# Mutating a minibinder against a Burkholderiaceae cupin

The target was a cupin from Burkholderiaceae, possibly one domain of a larger protein: MCECPLCNWEASTKIRPVDVKFLVNPEAPDGVQSANLIGNVKKTGFYVARFKLPAHAQQPAHTHPDDRTYTVISGTMYSGVGDKFDPEKLIELPPGSFYNMPKDMPHFSWTRQGEVIMQVTGHGPSGFAYCDPADDPRNKR

The starting design was a helical minibinder of 65 residues: GYEIIKEALKELEAKGYQYDADMLLDYIQDPDKINSAIHALKQIYKQMSNEEDRKTILEIIKMLQ

A model of the two together, with the target as the first chain:
């Protein structure tokens, strides 16, 4: 028997797309919703989450405190590395695309024409740290 | 105060608006997170078409500002 707490799931989890419950995320840019599939991004431990980003949305440069992987579930994401949004550095990532963002690596993204659903894995607690404080929606009143 | 906001957010959540009331209430009580809660409430407002529900959310935002 594995003694590691992260090795023992009690049951197999199966979630159809229609049953994913996207909720408002108070730490994310305007219009972004999220859903926890395994674990919880705010708690210690492995998580799998989905983020639903509206069309025409720019995600300002930010970092996460944990290593993350990203899979494009639907739509086309445009992602770039750097501490300031720069459309010239964006790479087009159609459905099925995969990429990672190491802990504390600054990055930004853009959905352009359509809604994007991303699946994200990491080890919590996770969060957002915006490179420019003026971009942080949590600082707007 | 707080109990009025708690009751309202729980009732709206039960109507199916897409947010976690308990999380927002935790954020509202934390001075470092209250602006994040206000931001989320504005996003919830954008989901709404019911005039009375919209007024309820605006009143909550006003109480927090």
């Amino acid at each position: 028997m594995c003694e590691c707490p992260l090795c023992n799931w009690e049951a197999s989890t199966k979630i159809r797309p229609v049953d994913v419950k996207f909720l408002v995320n108070p730490e994310a840019p305007d219009g972004v919703q999220s859903a926890n599939l395994i674990g919880n991004v705010k708690k210690t431990g492995f998580y799998v989450a989905r983020f639903k980003l509206p069309a025409h949305a720019q995600q300002p440069a930010h970092t996460h405190p944990d290593d993350r992987t990203y899979t494009v579930i639907s739509g086309t994401m445009y992602s770039g590395v750097g501490d300031k949004f720069d459309p010239e550095k964006l790479i087009e990532l159609p459905p099925g695309s995969f990429y990672n963002m190491p802990k504390d690596m600054p990055h930004f993204s853009w959905t352009r024409q359509g809604e994007v659903i991303m699946q994200v894995t990491g080890h919590g607690p996770s969060g957002f740290a915006y490179c420019d404080p003026a971009d942080d929606p949590r600082n707007k009143r | 105060g707080y109990e009025i906001i708690k009751e309202a957010l729980k009732e709206l959540e039960a109507k199916g608006y897409q947010y976690d009331a308990d999380m927002l209430l935790d954020y509202i009580q934390d001075p470092d997170k209250i602006n994040s809660a206000i931001h989320a409430l504005k996003q919830i407002y954008k989901q709404m078409s019911n005039e009375e529900d919209r007024k309820t959310i605006l009143e909550i935002i006003k109480m927090l500002q």

The site consisted mostly of loops, one running from target Leu23 to Gly31 and another near the C terminus, around Pro137 and Arg141. Binder Gln18 made a backbone-to-backbone hydrogen bond with target Val24, while binder Met23 and Tyr27 on helix 2 and Ser36 and Ala40 on helix 3 gathered around target Pro26. Polar side chains along helix 3 met target Asp30 and Arg141.

All structures and binding changes here were predicted by computation, and none was measured. Each design was compared with its parent, the best design up to that point.

## Helices 2 and 3 and the target's basic residues

The first design, A8G+N35D, fell into a lower class of predicted affinity. Binder Ala8, on helix 1, had no lasting contact with the target, whereas Asn35, on helix 3, lay against target Arg141 and hydrogen-bonded to it. The mutant could not be placed reliably, so there were no new contacts to read. Glycine may have loosened helix 1, or aspartate may have suited the site poorly, but the two effects could not be separated. Neither mutation was kept.

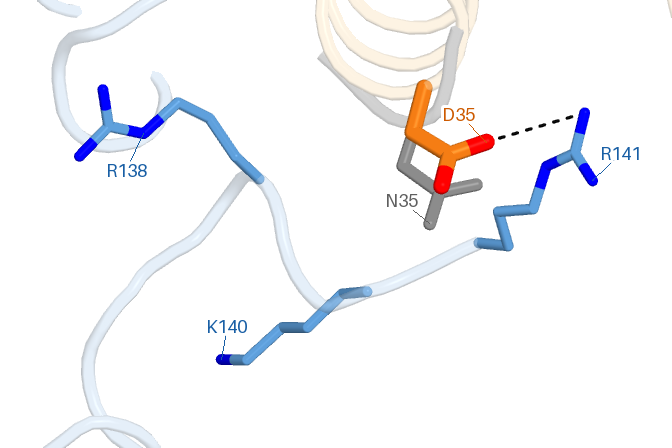
N35D is shown with target Arg138, Lys140 and Arg141, with the old side chain gray, the new one orange and target residues blue. In every panel, a dashed line is a polar contact in that particular model; the discussion ignores those that don't recur across predictions.

M23E was predicted to leave the binder holding the target far more tightly. The methionine on helix 2 had rested on target Pro26. Glutamate kept that contact and also reached target Lys42, lying against it and forming a salt bridge. The new charge pair probably drove the gain, which came despite the loss of binder Asn35's hydrogen bond to target Arg141 and of the polar links from binder Gln43 and Lys46 to target Asp30. This design became the parent.

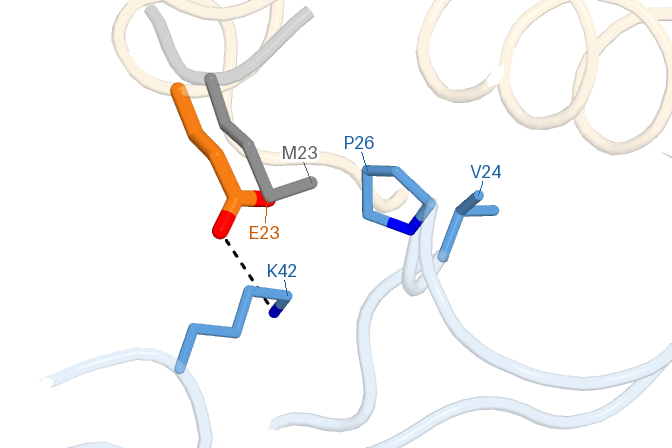
M23E is shown with target Val24, Pro26 and Lys42.

K42R was a predicted improvement. In the parent, the binder's own Lys42, on helix 3, had no stable partner, but arginine hydrogen-bonded to the backbone of target Lys140 and Arg141. Its longer reach and multiple hydrogen-bond donors plausibly suited the exposed backbone at the end of the target chain. The mutation was carried forward alongside M23E.

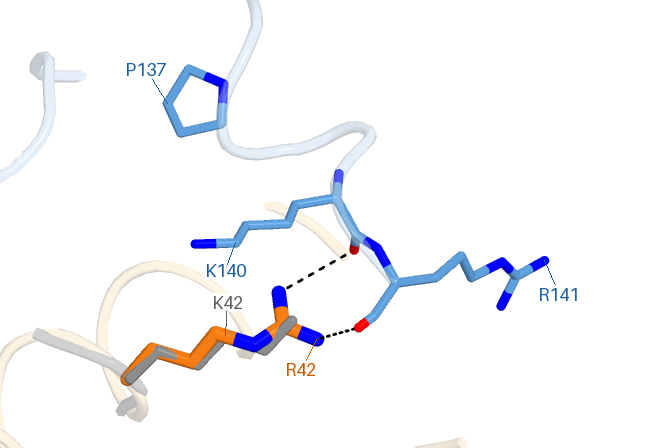
Binder K42R is shown with target Pro137, Lys140 and Arg141.

## The binder's loop and helix 1

With D20S in place, the binder appeared to match the parent in computed binding. This loop position only grazed target Leu23, as either aspartate or serine, so its charge seemed to matter little. Asp20 stayed.

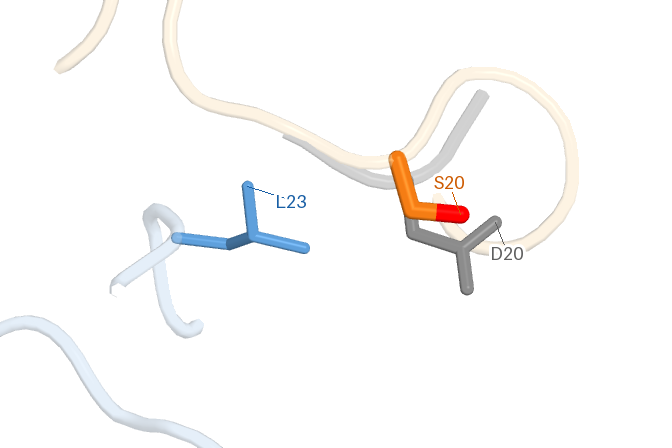
D20S is shown beside target Leu23.

K10Y kept predicted binding steady. Neither lysine nor tyrosine at this helix 1 position made a persistent contact, leaving the new ring with no target surface to cover. The mutation was not retained.

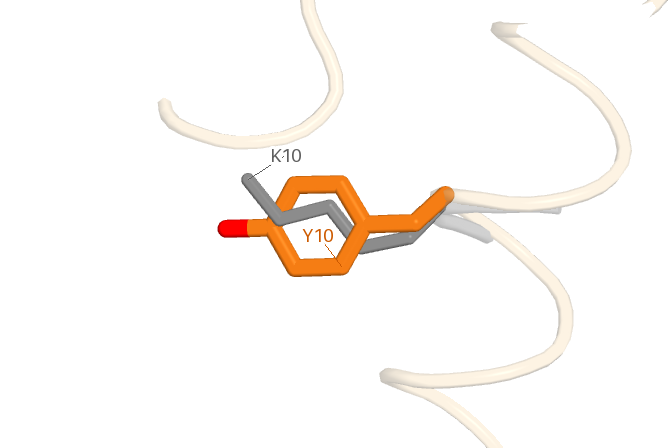
K10Y is shown, with no target residue near enough to draw.

## Around target Val24 and Gly31

The binder bearing Q47Y was expected to stick to the target less well than the parent. Gln47, on helix 3, had only brushed target Val24 and Gln33. Tyrosine settled against Val24 and hydrogen-bonded to the backbone of target Gly31, while binder Glu23 and Arg42 gained packing on target Pro26 and Arg141, respectively. These added contacts did not explain the decline, and Gln47 was kept.

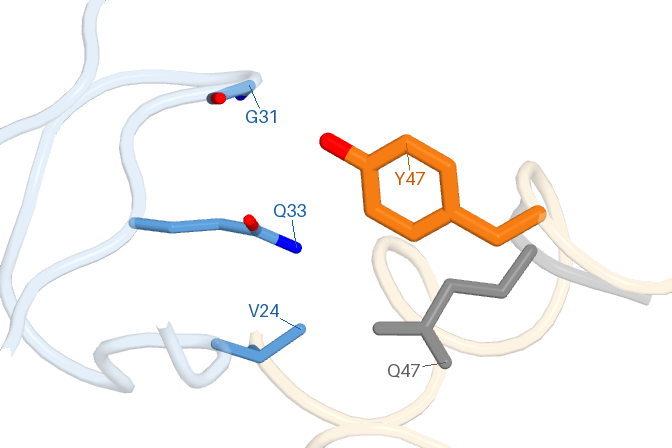
Q47Y is shown with target Val24, Gly31 and Gln33.

For Y19F, predicted affinity was essentially unaltered. Both rings at this loop position skimmed target Leu23 and Val24, suggesting that the hydroxyl contributed little. Binder Ile44 lost its packing against target Val24 at no evident cost. The parent stood.

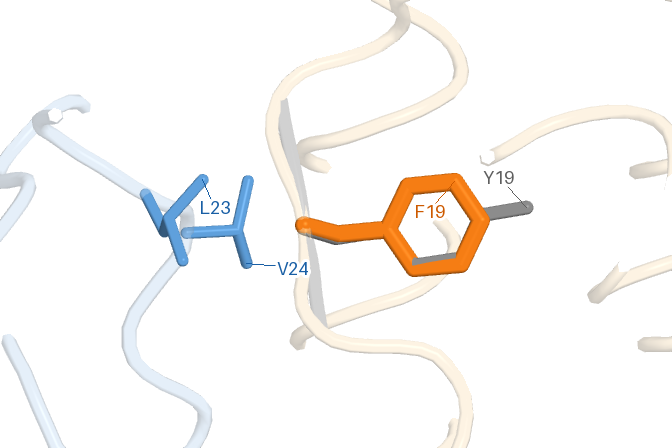
Y19F is shown with target Leu23 and Val24.

Q43N left the modelled binder holding the target less tightly. On helix 3, both glutamine and asparagine lay against target Val24 and hydrogen-bonded to the backbone of Gly31, so the contacts offered no clear reason. With one methylene fewer, asparagine may have reached the same partners with poorer geometry. Gln43 remained.

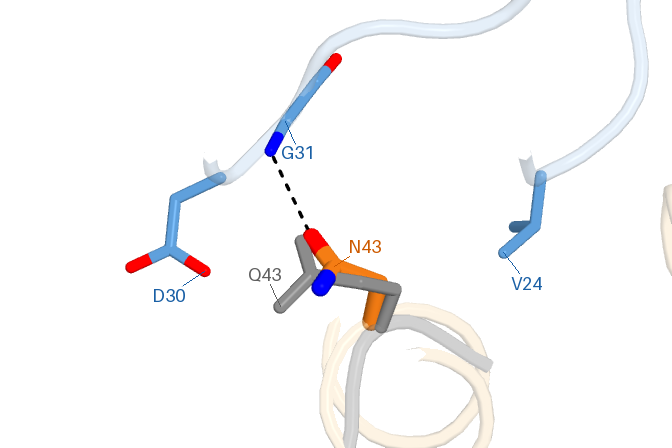
Q43N is shown with target Val24, Asp30 and Gly31.

## Helices 2 to 4 and the surface around target Pro26

Y27I came out as a large predicted impairment. Binder Tyr27 had covered target Pro26 and Glu27 and hydrogen-bonded to the latter, whereas isoleucine reached only Pro26. Binder Ser36 and Ile44 also lost their packing on target Pro26 and Val24. New contacts from binder Glu23, Asn35 and Arg42 did not compensate. The short, branched side chain apparently could not span both target residues, and the design was dropped.

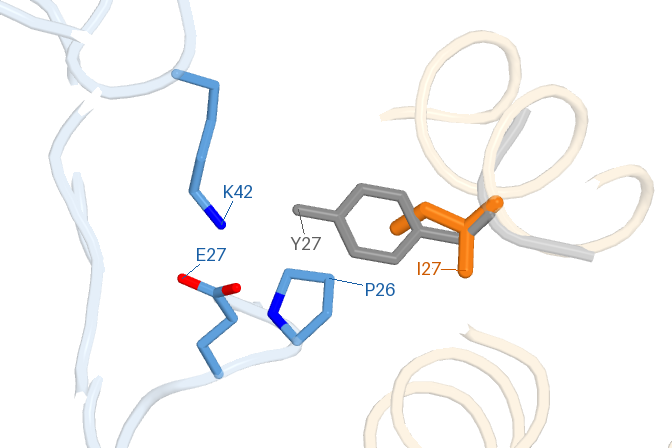
Y27I is shown with target Pro26, Glu27 and Lys42.

With R54K, the binder was computed to perform about as well as the parent. Neither basic side chain engaged the target steadily from helix 4. Binder Arg42 picked up packing against target Arg141 without noticeable benefit, and Arg54 stayed.

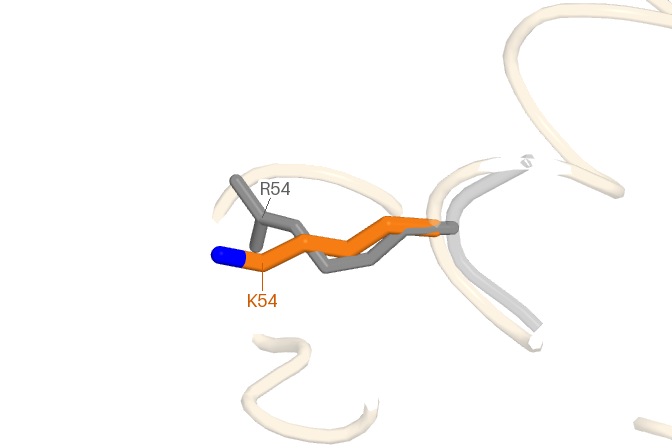
R54K is shown, with no target residue close enough to appear.

E23A lowered predicted binding sharply. In the parent, binder Glu23 lay along target Lys42 and formed a salt bridge with it. Alanine has neither the reach nor the charge for this, and no dependable binding arrangement emerged. That supported the idea that the charge pair anchored helix 2. Glu23 was retained.

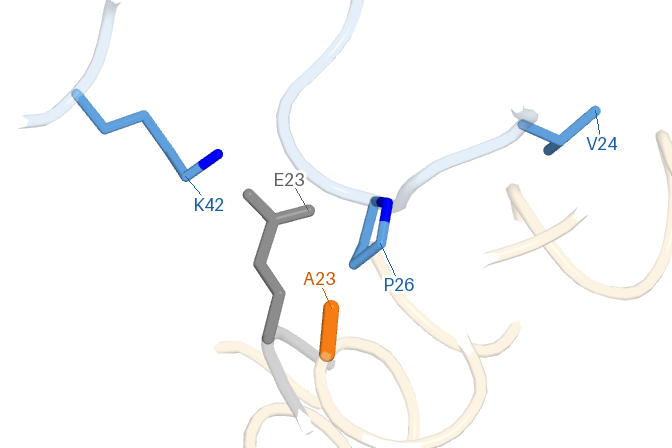
E23A is shown with target Val24, Pro26 and Lys42.

The binder bearing E23R+I44R was predicted to stick far worse than the parent. Binder Glu23 had paired with target Lys42, and Ile44 had rested on target Val24, but the mutant's position on the target was uncertain. Arg23 may have repelled the lysine, and Arg44 may have brought a bulky charge to a hydrophobic contact. Neither could be blamed alone, and both were discarded.

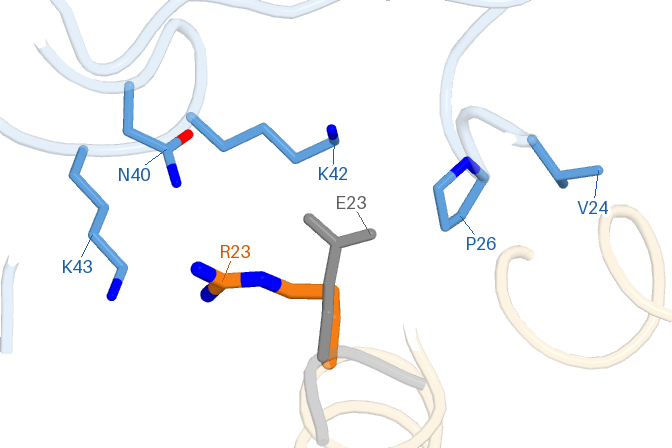
E23R is shown with the variant laid onto the earlier design's pose, near target Val24, Pro26, Asn40, Lys42 and Lys43.

Predicted affinity for Y27F was severely compromised. Phenylalanine still covered target Pro26 and now touched target Lys42, but both the packing and the hydrogen bond with target Glu27 were gone. Extra packing by binder Glu23 and Arg42 did not rescue it. Since only the hydroxyl had been removed, and isoleucine had lost the same partner, the bond to Glu27 looked like the main reason tyrosine was favored. Tyr27 stayed.

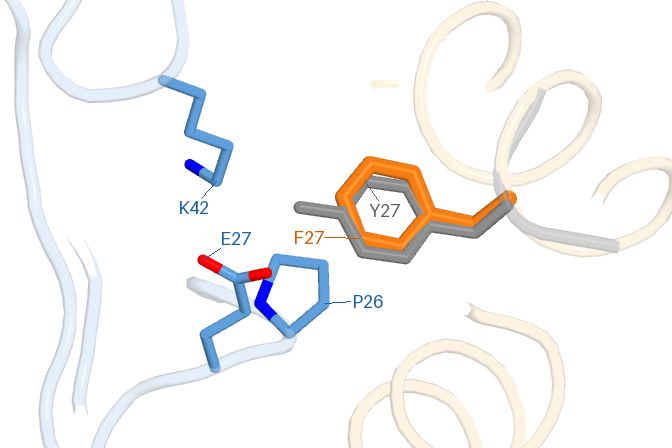
Y27F is shown with target Pro26, Glu27 and Lys42.

A40G+I44V was predicted to tighten binding. On helix 3, Ala40 had pressed on target Pro26 and Ile44 on target Val24. Gly40 made only glancing contact with those two residues, and Val44 just brushed Val24. Meanwhile, binder Tyr19 gained packing on target Val24, His39 on target Arg138 and Arg42 on target Arg141. Less bulk may have let the surrounding residues settle closer, although neither mutation was tested alone. Both passed into the new parent.

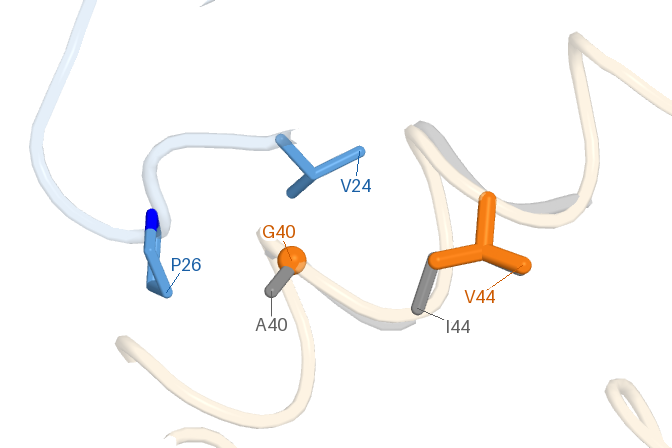
A40G+I44V is shown with target Val24 and Pro26.

## Helix 2 and the loop before it

E23Y was a computed impairment. Tyrosine lay against target Pro26 and Lys42, but could not reproduce glutamate's salt bridge to the lysine. As with the original methionine, neutral packing seemed a poor substitute for a complementary charge. The parent kept Glu23.

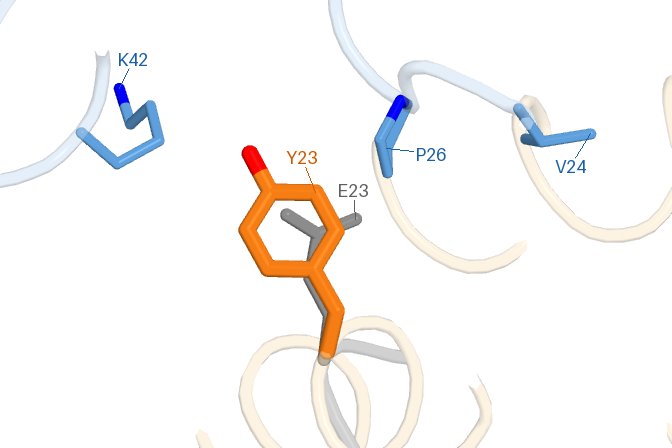
E23Y is shown with target Val24, Pro26 and Lys42.

With D20N in place, the binder was predicted to roughly equal the parent. Asparagine, like aspartate and serine, only skirted target Leu23. Binder Arg42 lost its packing on target Arg141 with little consequence, and the mutation was not carried forward.

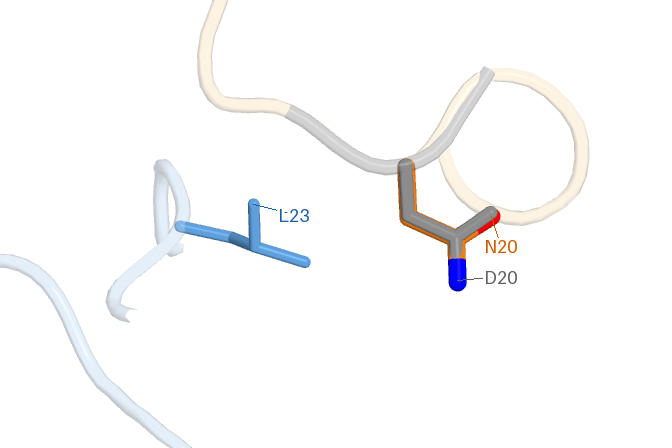
D20N is shown beside target Leu23.

## The whole interface

The best design overall carried M23E+A40G+K42R+I44V. Its interface was modelled with confidence, and its predicted binding was far better than that of the starting design.

Its sequence was: GYEIIKEALKELEAKGYQYDADELLDYIQDPDKINSAIHGLRQVYKQMSNEEDRKTILEIIKMLQ

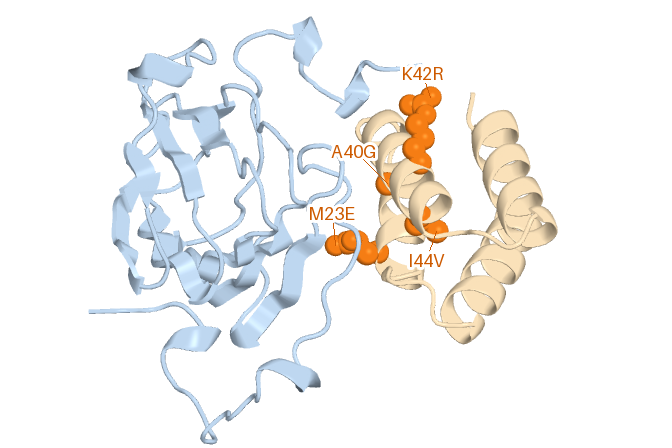
The final complex is shown with the target pale blue, the binder pale orange and the side chains that differ from the start as orange spheres.

On helix 2, the predictions favored glutamate at binder position 23 to pair with target Lys42, and tyrosine at 27 to cover target Pro26 and hydrogen-bond to Glu27. On helix 3, they favored arginine at 42 for the target's C-terminal backbone, glutamine over asparagine at 43 beside target Val24 and Gly31, and the small Gly40 and Val44 taken as a pair.

Other contacts completed the final interface, though their importance was not isolated. Binder Gln18 and Tyr19 held target Val24, Asn35 and Ser36 rested on target Arg138, and Lys46 formed a salt bridge with target Asp30. Binder His39 spanned both target segments, touching Pro26, Asp30, Pro137 and Arg138 and hydrogen-bonding to the backbone of Ala28.

The substitutions tried at binder positions 10, 19, 20 and 54 made little computed difference. The predictions argued against losing the negative charge at 23 or the hydroxyl at 27, shortening Gln43, placing tyrosine at 47, and introducing either A8G+N35D or E23R+I44R.